# Minibinder against a bacterial DUF309 domain-containing protein: design notes

The target is a DUF309 domain-containing protein from Bacteria, and the binder is a 76-residue minibinder with three helices. The complexes and the binding outcomes on this page are all computed; no measured affinity stands behind any of them.

Target sequence: MEASGDPRLAKGVAEFNQGLYFECHETLEEVWLEEHGEDRLFYQGLIQVAAGSFKWEQGVPAGAIKLWRAGLEKLGGYPEIHLGVDLASFVRAVKGNLTEVEAACRDGQAAPALNAPALRLARGSARGAPPIKSTRKGLAGKP

Starting design: MSRRQRRERRRYERQWRELQELRDRLGIPEKELRFMRSIVRGEDDLERIRELLVDTFREAGISLDDLDELIERLAE

Predicted starting complex, target first:
């Protein structure tokens, strides 16, 4: 299973899903520095969401809110699946957490328990890759 | 490297230098400095940069006058 594009995306995805948000944002920043095309805002958006989650863990909800918002704005410009990542589900989960934290801050409540969003890779490639000798070359005679 | 890419790289290097000078003056921990860089790197709207940094400055006990000075230097 692999994300498309730079292999460091897969590393950043794994770091994010392990809650290693500081590491994730540094890994993805390395990719962002070399990305000058269409994916530049995608990486920046992920960096900012990871940074927001890091601030959340440090007990800085106001900073988390602003960083999640900034990242979500950038990620909102991308398809549901981008570079092999199920971005739509991730964005939905981050938005849910953002709303919950904003409400808690307005109400002077203690920090809510949040479900950690996951960066899921779309459809596992291992699903269709058994070593079956005879199946894929049955199209003999094609040019 | 294209002319545009070189301009962007110089802008990011300037942002980094200004943050390092702030760190040196105020004694900001290195991890916090790298974090500040990461959250604003690539942002070219100075008001957005200020917005993303304000809570980090407040939590670190750094004056908003120092933030405003940073923003002014980035505008030069």
């Amino acid at each position: 299973m692999e994300a498309s594009g730079d292999p460091r995306l897969a590393k950043g995805v794994a770091e994010f899903n392990q809650g290693l948000y500081f590491e994730c944002h540094e890994t993805l920043e390395e990719v962002w520095l070399e990305e000058h095309g269409e994916d530049r805002l995608f990486y920046q958006g992920l960096i900012q969401v990871a940074a927001g989650s890091f601030k959340w863990e440090q007990g800085v909800p106001a900073g988390a809110i602003k960083l999640w918002r900034a990242g979500l704005e950038k990620l909102g410009g991308y398809p549901e699946i981008h570079l092999g990542v199920d971005l739509a589900s991730f964005v939905r989960a981050v938005k849910g957490n953002l709303t919950e934290v904003e409400a808690a801050c307005r109400d002077g409540q203690a920090a809510p328990a949040l479900n950690a969003p996951a960066l899921r890779l779309a459809r596992g490639s291992a699903r269709g890759a058994p070593p079956i000798k005879s199946t894929r070359k049955g199209l003999a005679g094609k040019p | 490297m294209s002319r545009r890419q070189r301009r962007e790289r110089r802008r990011y290097e300037r942002q980094w230098r200004e943050l390092q000078e702030l760190r040196d003056r105020l004694g900001i921990p290195e991890k916090e400095l790298r974090f500040m860089r990461s959250i604003v790197r690539g942002e070219d709207d100075l008001e957005r940069i200020r917005e993303l940094l304000v809570d980090t400055f407040r939590e670190a006990g750094i004056s908003l006058d120092d933030l405003d000075e940073l923003i002014e230097r980035l505008a030069e």

The starting design lays its three helices over a mostly helical surface of the target. In the middle, Phe35 on helix 2 sits among the target's His25, Ala51, Phe54 and Lys55, and Ile39 rests against Leu67. Toward one side, Arg34, Arg37 and Arg41 pair with the target's acidic Glu26 and Glu29. Toward the other, helix 3 brings Leu52 and Asp55 to the target's Lys66, while Arg48 pairs with Glu73. Helix 1 adds Glu8, which forms a salt bridge with the target's Arg40.

Each candidate below is compared with the current lead, which at first is the starting design.

1. The first candidate is Y12F/R41Y. Tyr12, on helix 1, has no steady contact with the target. Arg41, on helix 2, pairs with the target's Glu29, lies against Trp32 and Leu33, and makes a backbone hydrogen bond to Gln44. Verdict: a predicted impaired binder, so the lead stays. Phe12 now reaches the target's Trp32 and Arg40, but Tyr41 keeps only Trp32. A likely reason is that tyrosine has no positive charge to offer Glu29.

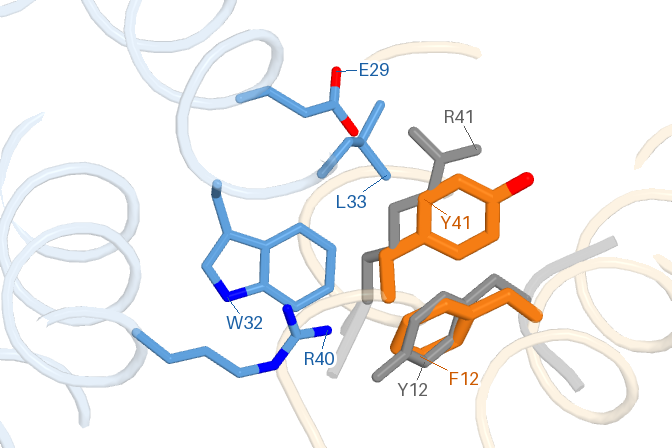
Close-up of R41Y and Y12F near the target's Glu29, Trp32, Leu33 and Arg40, with the old side chains gray, the new ones orange and the target's residues blue. Here and below, any dashes link polar atoms that lie close in one sampled model; only those that persist from model to model count as bonds in the text.

2. The next candidate is E51D/E59Q, both on helix 3. Glu51 lies against the target's Lys66, and Glu59 against Val60. Should these mutations be made, recognition of the target is predicted to improve, and the candidate becomes the current lead. Asp51 adds a salt bridge and a backbone hydrogen bond to Lys66, and the Gln59 side chain bonds to the backbone of the target's Gly59. The closer pairing of opposite charges at Lys66 probably helps, though the two mutations are not separated. Glu8 loses its salt bridge with Arg40 in this model.

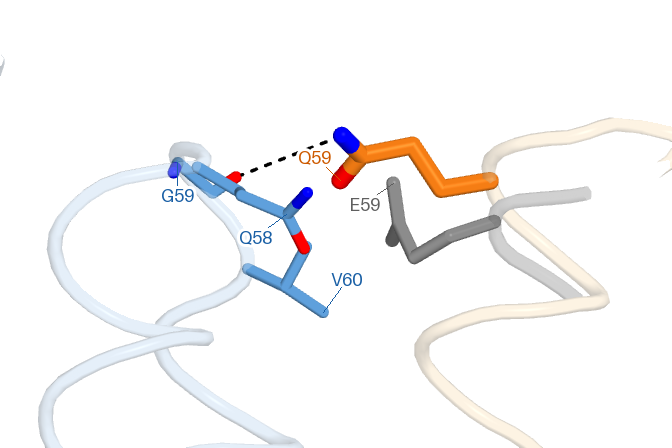
Close-up of E59Q near the target's Gln58, Gly59 and Val60.

3. Let's talk about I39M/L52M. Ile39 (helix 2) covers the target's Leu67, and Leu52 (helix 3) covers Leu67 and Lys66. The pair is predicted to hurt binding badly, and the lead stays. Met39 shifts to the target's Ala51, while Met52 keeps Leu67 but loses Lys66. Leu67 may be less well covered by the longer, more flexible side chains, though the contacts alone hardly account for so large a drop.

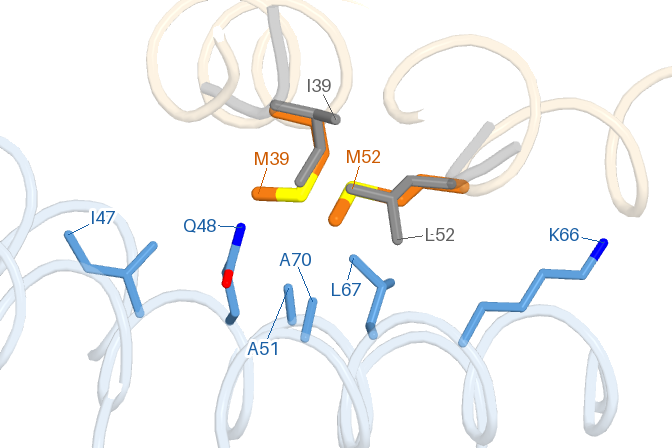
Close-up of L52M and I39M near the target's Ile47, Gln48, Ala51, Lys66, Leu67 and Ala70.

4. This candidate is G42K/L52I. Gly42, at the end of helix 2, makes a backbone hydrogen bond to the target's Gln44, and Leu52 covers Lys66 and Leu67. Here's what the pair does to the binder: it is predicted to lower affinity by a large margin, and the lead stays. Lys42 keeps the backbone bond and even gains a salt bridge with Glu29 and contact with Trp32 and Ile47. Ile52 retains only Leu67. The new contacts at 42 do not explain the loss; the altered shape at 52 may contribute.

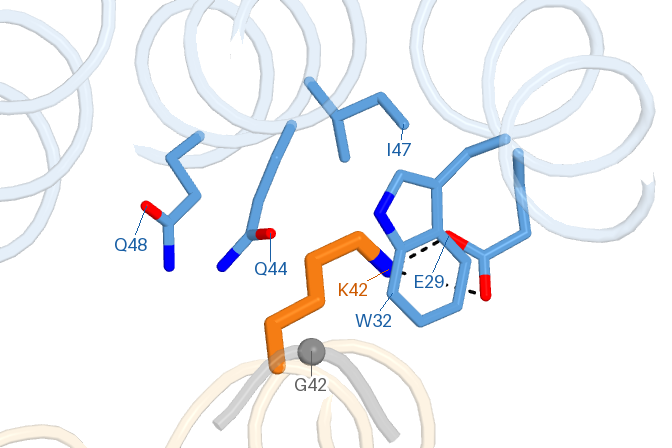
Close-up of G42K near the target's Glu29, Trp32, Gln44, Ile47 and Gln48.

5. Here the mutations are F35I/V54W. Phe35 fills a space between the target's Ala51, Phe54, Lys55 and Leu67; Val54, on helix 3, only grazes Lys66. For this mutant, target binding is predicted to be severely diminished, and the lead stays. Ile35 touches Phe22, His25, Ala51 and Phe54, while Trp54 finds no steady partner. Hydrogen bonds from Glu32 to the target's Gln58 and from Ser38 to Glu29 also disappear. Trp54 probably adds bulk without any contact to repay it.

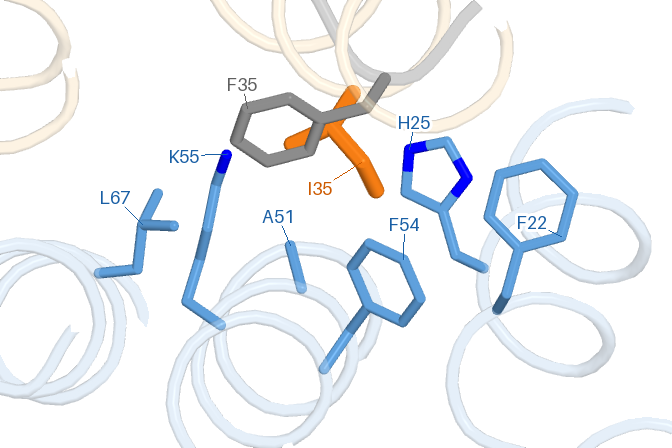
Close-up of F35I near the target's Phe22, His25, Ala51, Phe54, Lys55 and Leu67.

6. The next entry is F35M/E43V. Phe35 has the contacts just described, and Glu43, in the loop after helix 2, pairs with the target's Lys74 and hydrogen-bonds to Gln48. Verdict: a predicted equivalent binder, so the lead stays. Met35 settles against Phe22, His25, Ala51 and Phe54, and helix 1 regains contacts with His36, Trp32 and Arg40. Val43 makes only slight contact with Gln44 and Gln48. Valine cannot replace the charge pairing with Lys74, which may offset gains elsewhere.

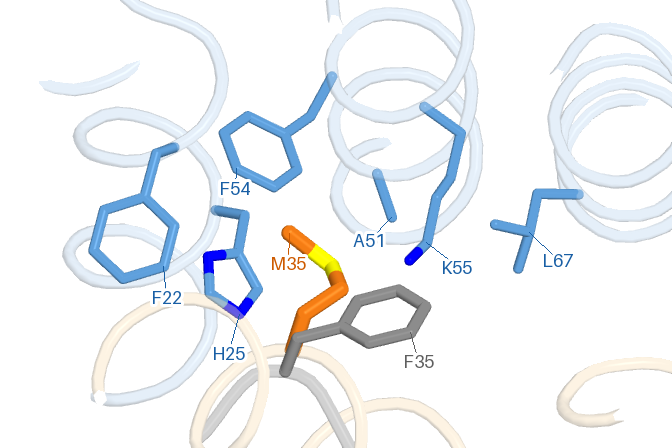
Close-up of F35M near the target's Phe22, His25, Ala51, Phe54, Lys55 and Leu67.

7. This candidate is D51T/L52W, two neighbors on helix 3. Asp51 pairs with the target's Lys66, and Leu52 covers Lys66 and Leu67. Should both be changed, recognition of the target is predicted to deteriorate sharply, and the lead stays. The modelled pose is too uncertain for new contacts to be read. Threonine carries no negative charge for Lys66, which is a plausible part of the problem.

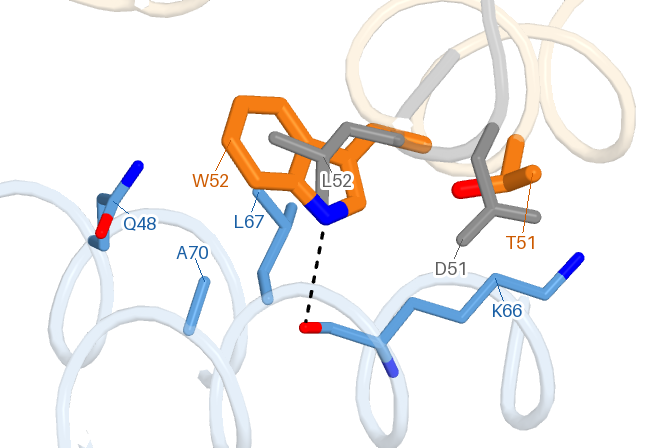
Close-up of L52W and D51T near the target's Gln48, Lys66, Leu67 and Ala70.

8. Let's talk about K31I/F35Y, both on helix 2. Lys31 lies along the target's Phe22 and Phe54, and Phe35 sits among Ala51, Phe54, Lys55 and Leu67. The pair is predicted to hurt binding greatly, and the lead stays. Again the model gives no dependable placement to interpret. Tyrosine would bring a polar hydroxyl into a largely hydrophobic spot, which may be unfavorable.

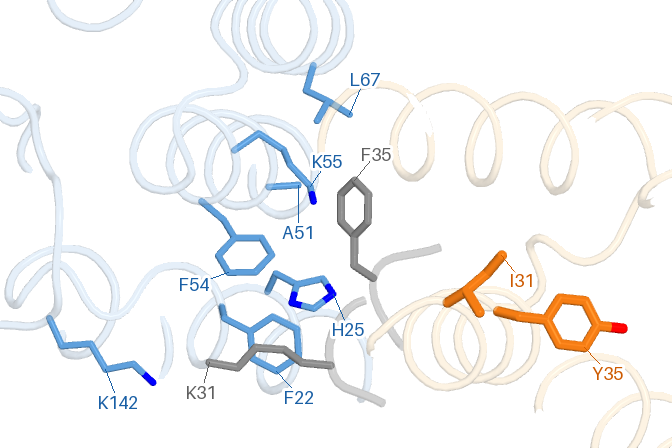
F35Y and K31I laid onto the earlier design's pose, near the target's Phe22, His25, Ala51, Phe54, Lys55 and Leu67.

9. Here the mutations are F35M/V54E. Phe35 still holds its central place, and Val54 only grazes the target's Lys66. Here's what they do to this binder: they are predicted to raise affinity, and the candidate becomes the current lead. Met35 lies against Phe22, His25, Ala51 and Phe54, and Glu54 stays at the edge of Lys66. Glu8 again pairs with the target's Arg40, and Tyr12 reaches Trp32. A negative charge near Lys66 is plausibly favorable, but neither mutation is tested alone.

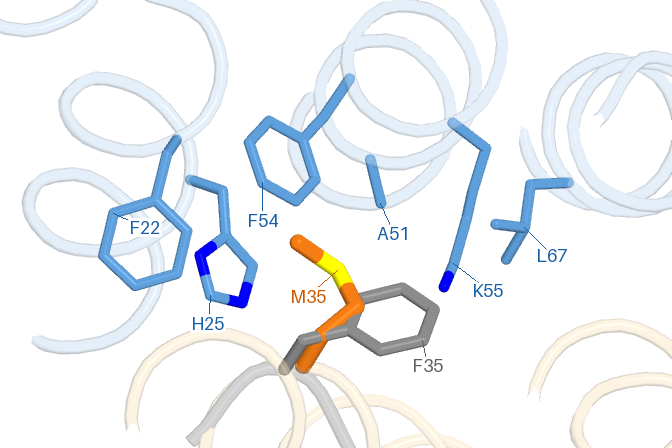
Close-up of F35M near the target's Phe22, His25, Ala51, Phe54, Lys55 and Leu67.

10. The next candidate is R41E/L52W. Arg41 pairs with the target's Glu29 and rests on Trp32 and Leu33; Leu52 covers Lys66 and Leu67. For this mutant, target binding is predicted to be strongly diminished, and the lead stays. Glu41 turns to Arg40, and the contacts of Glu8 and Tyr12 with that residue are lost. Trp52 touches Lys66 and Ala70 but leaves Leu67. Reversing the charge beside the acidic Glu29 is a likely cost.

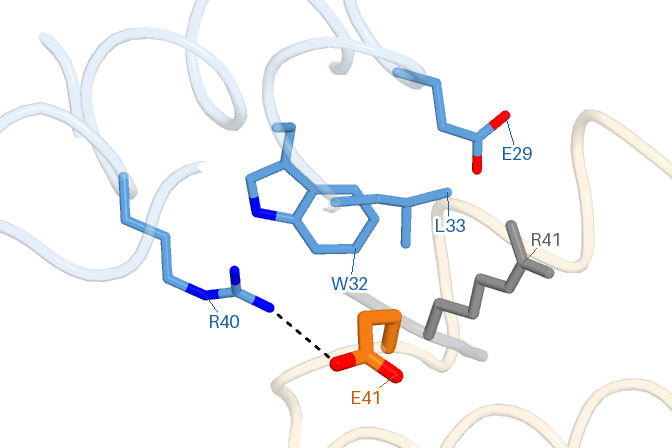
Close-up of R41E near the target's Glu29, Trp32, Leu33 and Arg40.

11. This entry is Y12R/E54P. Tyr12 now lies on the target's Trp32 and Leu33 and hydrogen-bonds to Arg40, while Glu54 sits at the margin of Lys66. Verdict: a predicted impaired binder, by a wide margin, so the lead stays. Neither new residue holds a steady contact, and Glu8 loses Arg40. Arginine at 12 would place like charge near Arg40, and it lacks tyrosine's aromatic ring.

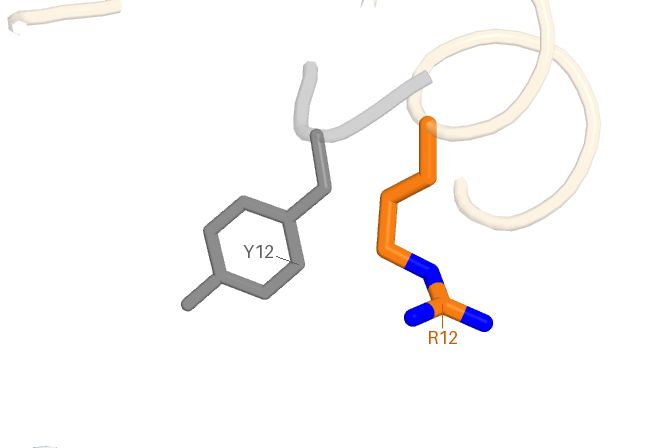
Y12R, with the old binder laid onto the new pose; no target residue is close enough to be drawn.

12. The next candidate is R41E/G42N, at the end of helix 2. Arg41 pairs with the target's Glu29, and Gly42 makes its backbone hydrogen bond to Gln44. Should these be made, recognition of the target is predicted to deteriorate severely, and the lead stays. The new arrangement is not modelled reliably enough to list contacts. Glutamate would again face Glu29 with like charge, though asparagine's share is unknown.

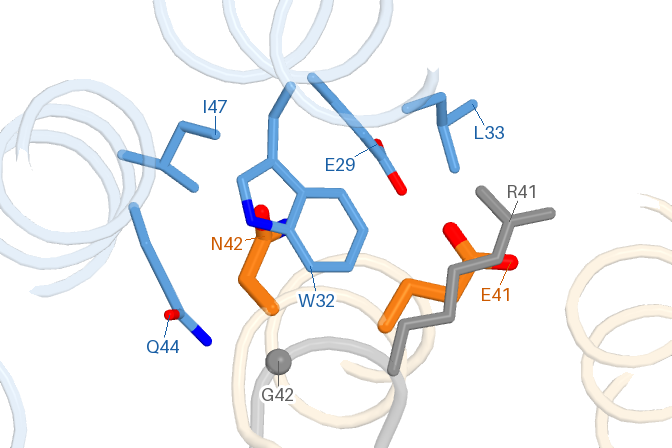
Close-up of G42N and R41E near the target's Glu29, Trp32, Leu33, Gln44 and Ile47.

13. Let's talk about R41K/E54D. Arg41 has the contacts above, and Glu54 remains at the edge of the target's Lys66. This pair is predicted to hurt binding heavily, and the lead stays. Lys41 preserves the salt bridge with Glu29 and the contact with Trp32 but loses Leu33; Asp54 sits much as Glu54 did. Tyr12 gives up its hydrogen bond to Arg40. These modest shifts do not explain such a large predicted loss.

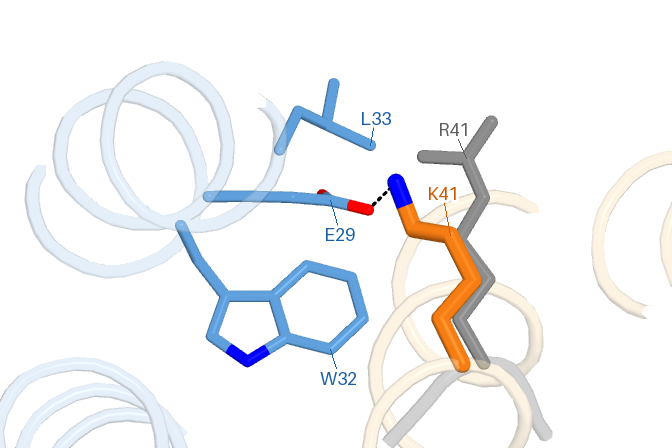
Close-up of R41K near the target's Glu29, Trp32 and Leu33.

14. Here the mutations are E8L/Y12E, both on helix 1. Glu8 pairs with the target's Arg40, and Tyr12 covers Trp32 and Leu33 and hydrogen-bonds to Arg40. Here's what they do to this binder: they are predicted to lower affinity greatly, and the lead stays. Neither Leu8 nor Glu12 keeps a steady contact. Leucine has no charge for Arg40, and glutamate has no aromatic ring to set against Trp32, so helix 1 probably loses its hold.

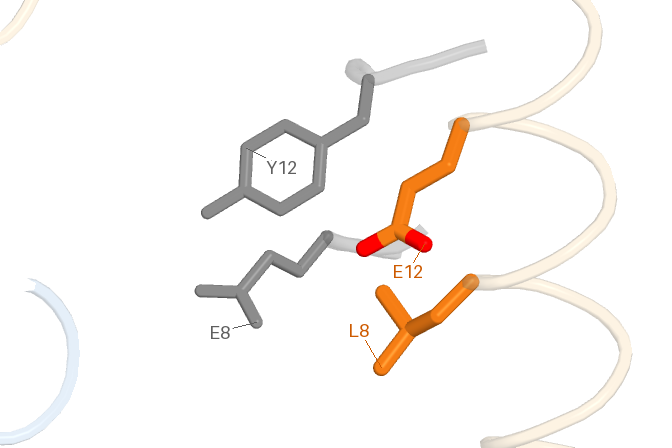
Y12E and E8L, with the old binder laid onto the new pose; no target residue is close enough to be drawn.

15. This candidate is E8Q/I39F. Glu8 forms the salt bridge with the target's Arg40, and Ile39 covers Leu67. For this mutant, target binding is predicted to be much diminished, and the lead stays. Gln8 comes only marginally near His36 and Arg40, while Phe39 touches both Ala51 and Leu67. The neutral glutamine cannot form the salt bridge, a likely contributor, but the effect of Phe39 is not isolated.

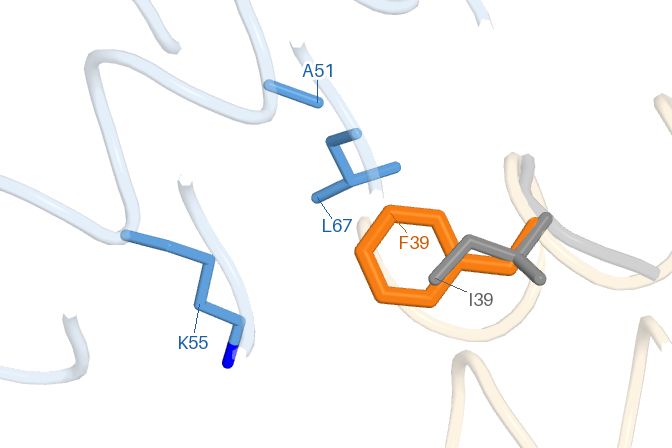
Close-up of I39F near the target's Ala51, Lys55 and Leu67.

16. The next entry is L26Y/A60L. Leu26, on helix 1, and Ala60, on helix 3, have no steady contact with the target. Verdict: a predicted improved binder, which becomes the current lead. Tyr26 and Leu60 do not touch the target steadily either. Elsewhere, Lys31 gains the target's Phe54, Glu54 forms a salt bridge with Lys66, and Gln59 hydrogen-bonds to Gln58. Any benefit is presumably indirect, and the contacts do not show how it arises.

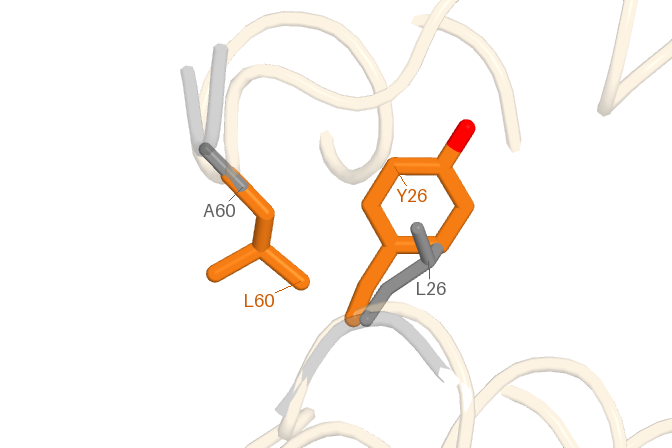
Close-up of L26Y and A60L; no target residue is close enough to be drawn.

17. This candidate is S38E/E43F. Ser38, on helix 2, hydrogen-bonds to the target's His25 and Glu29; Glu43 bonds to Gln48 and pairs with Lys74. Should both be changed, recognition of the target is predicted to deteriorate drastically, and the lead stays. No trustworthy set of new contacts emerges from the model. Glutamate at 38 would bring like charge near Glu29, and phenylalanine at 43 cannot pair with Lys74.

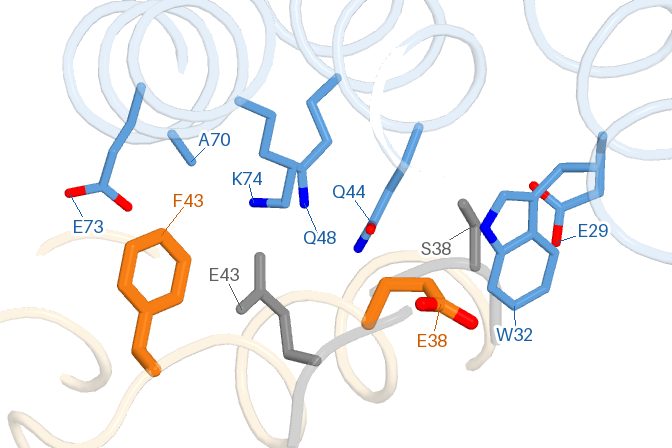
S38E and E43F laid onto the earlier design's pose, near the target's Glu29, Trp32, Gln44, Gln48, Ala70, Glu73 and Lys74.

The overall best is therefore the candidate from paragraph 16. It carries L26Y/F35M/E51D/V54E/E59Q/A60L relative to the start and is predicted to be a far better binder, with a confidently modelled interface.

Final design: MSRRQRRERRRYERQWRELQELRDRYGIPEKELRMMRSIVRGEDDLERIRDLLEDTFRQLGISLDDLDELIERLAE

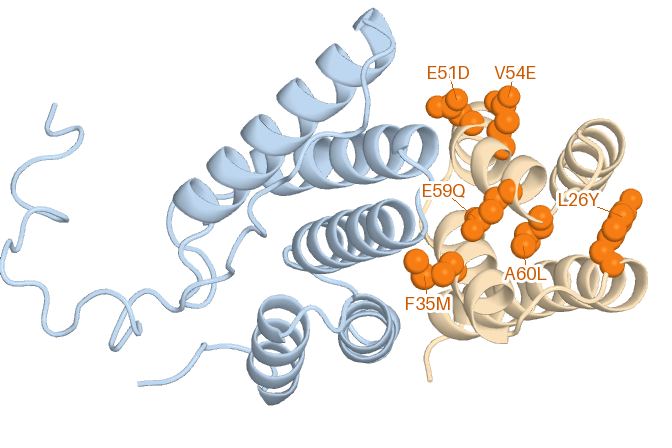
The whole final complex, with the target pale blue, the binder pale orange and the side chains that differ from the start shown as orange spheres.

## What this target wants from a binder

The predictions favor a hydrophobic center flanked by well-matched charges. At 35, methionine appears in an improved and an equivalent candidate, while isoleucine and tyrosine appear only in much weaker ones. Ile39 and Leu52 cover the target's Leu67, and every replacement tried at either position comes with a large predicted loss, always alongside another mutation.

Around that center, the predictions favor acidic side chains facing the target's Lys66, with Asp51, Glu54 and Asp55 all pairing with it in the final model. They favor Arg41 beside Glu29: glutamate, tyrosine and even lysine there all accompany losses. On helix 1, Glu8 and Tyr12 together engage Arg40, and Tyr12 also reaches Leu33; no substitute tried at either position fares well. Gly42 and Ser38 are also best left alone on present evidence, while Glu43 tolerates valine in one pairing but not phenylalanine in another.

What to avoid is like charge near Glu29 or Arg40, loss of negative charge at 51, and bulky or reshaped side chains over Leu67. Because mutations were always paired, these are leanings rather than rules. Positions 26 and 60 are a reminder that a predicted gain can come without direct contact.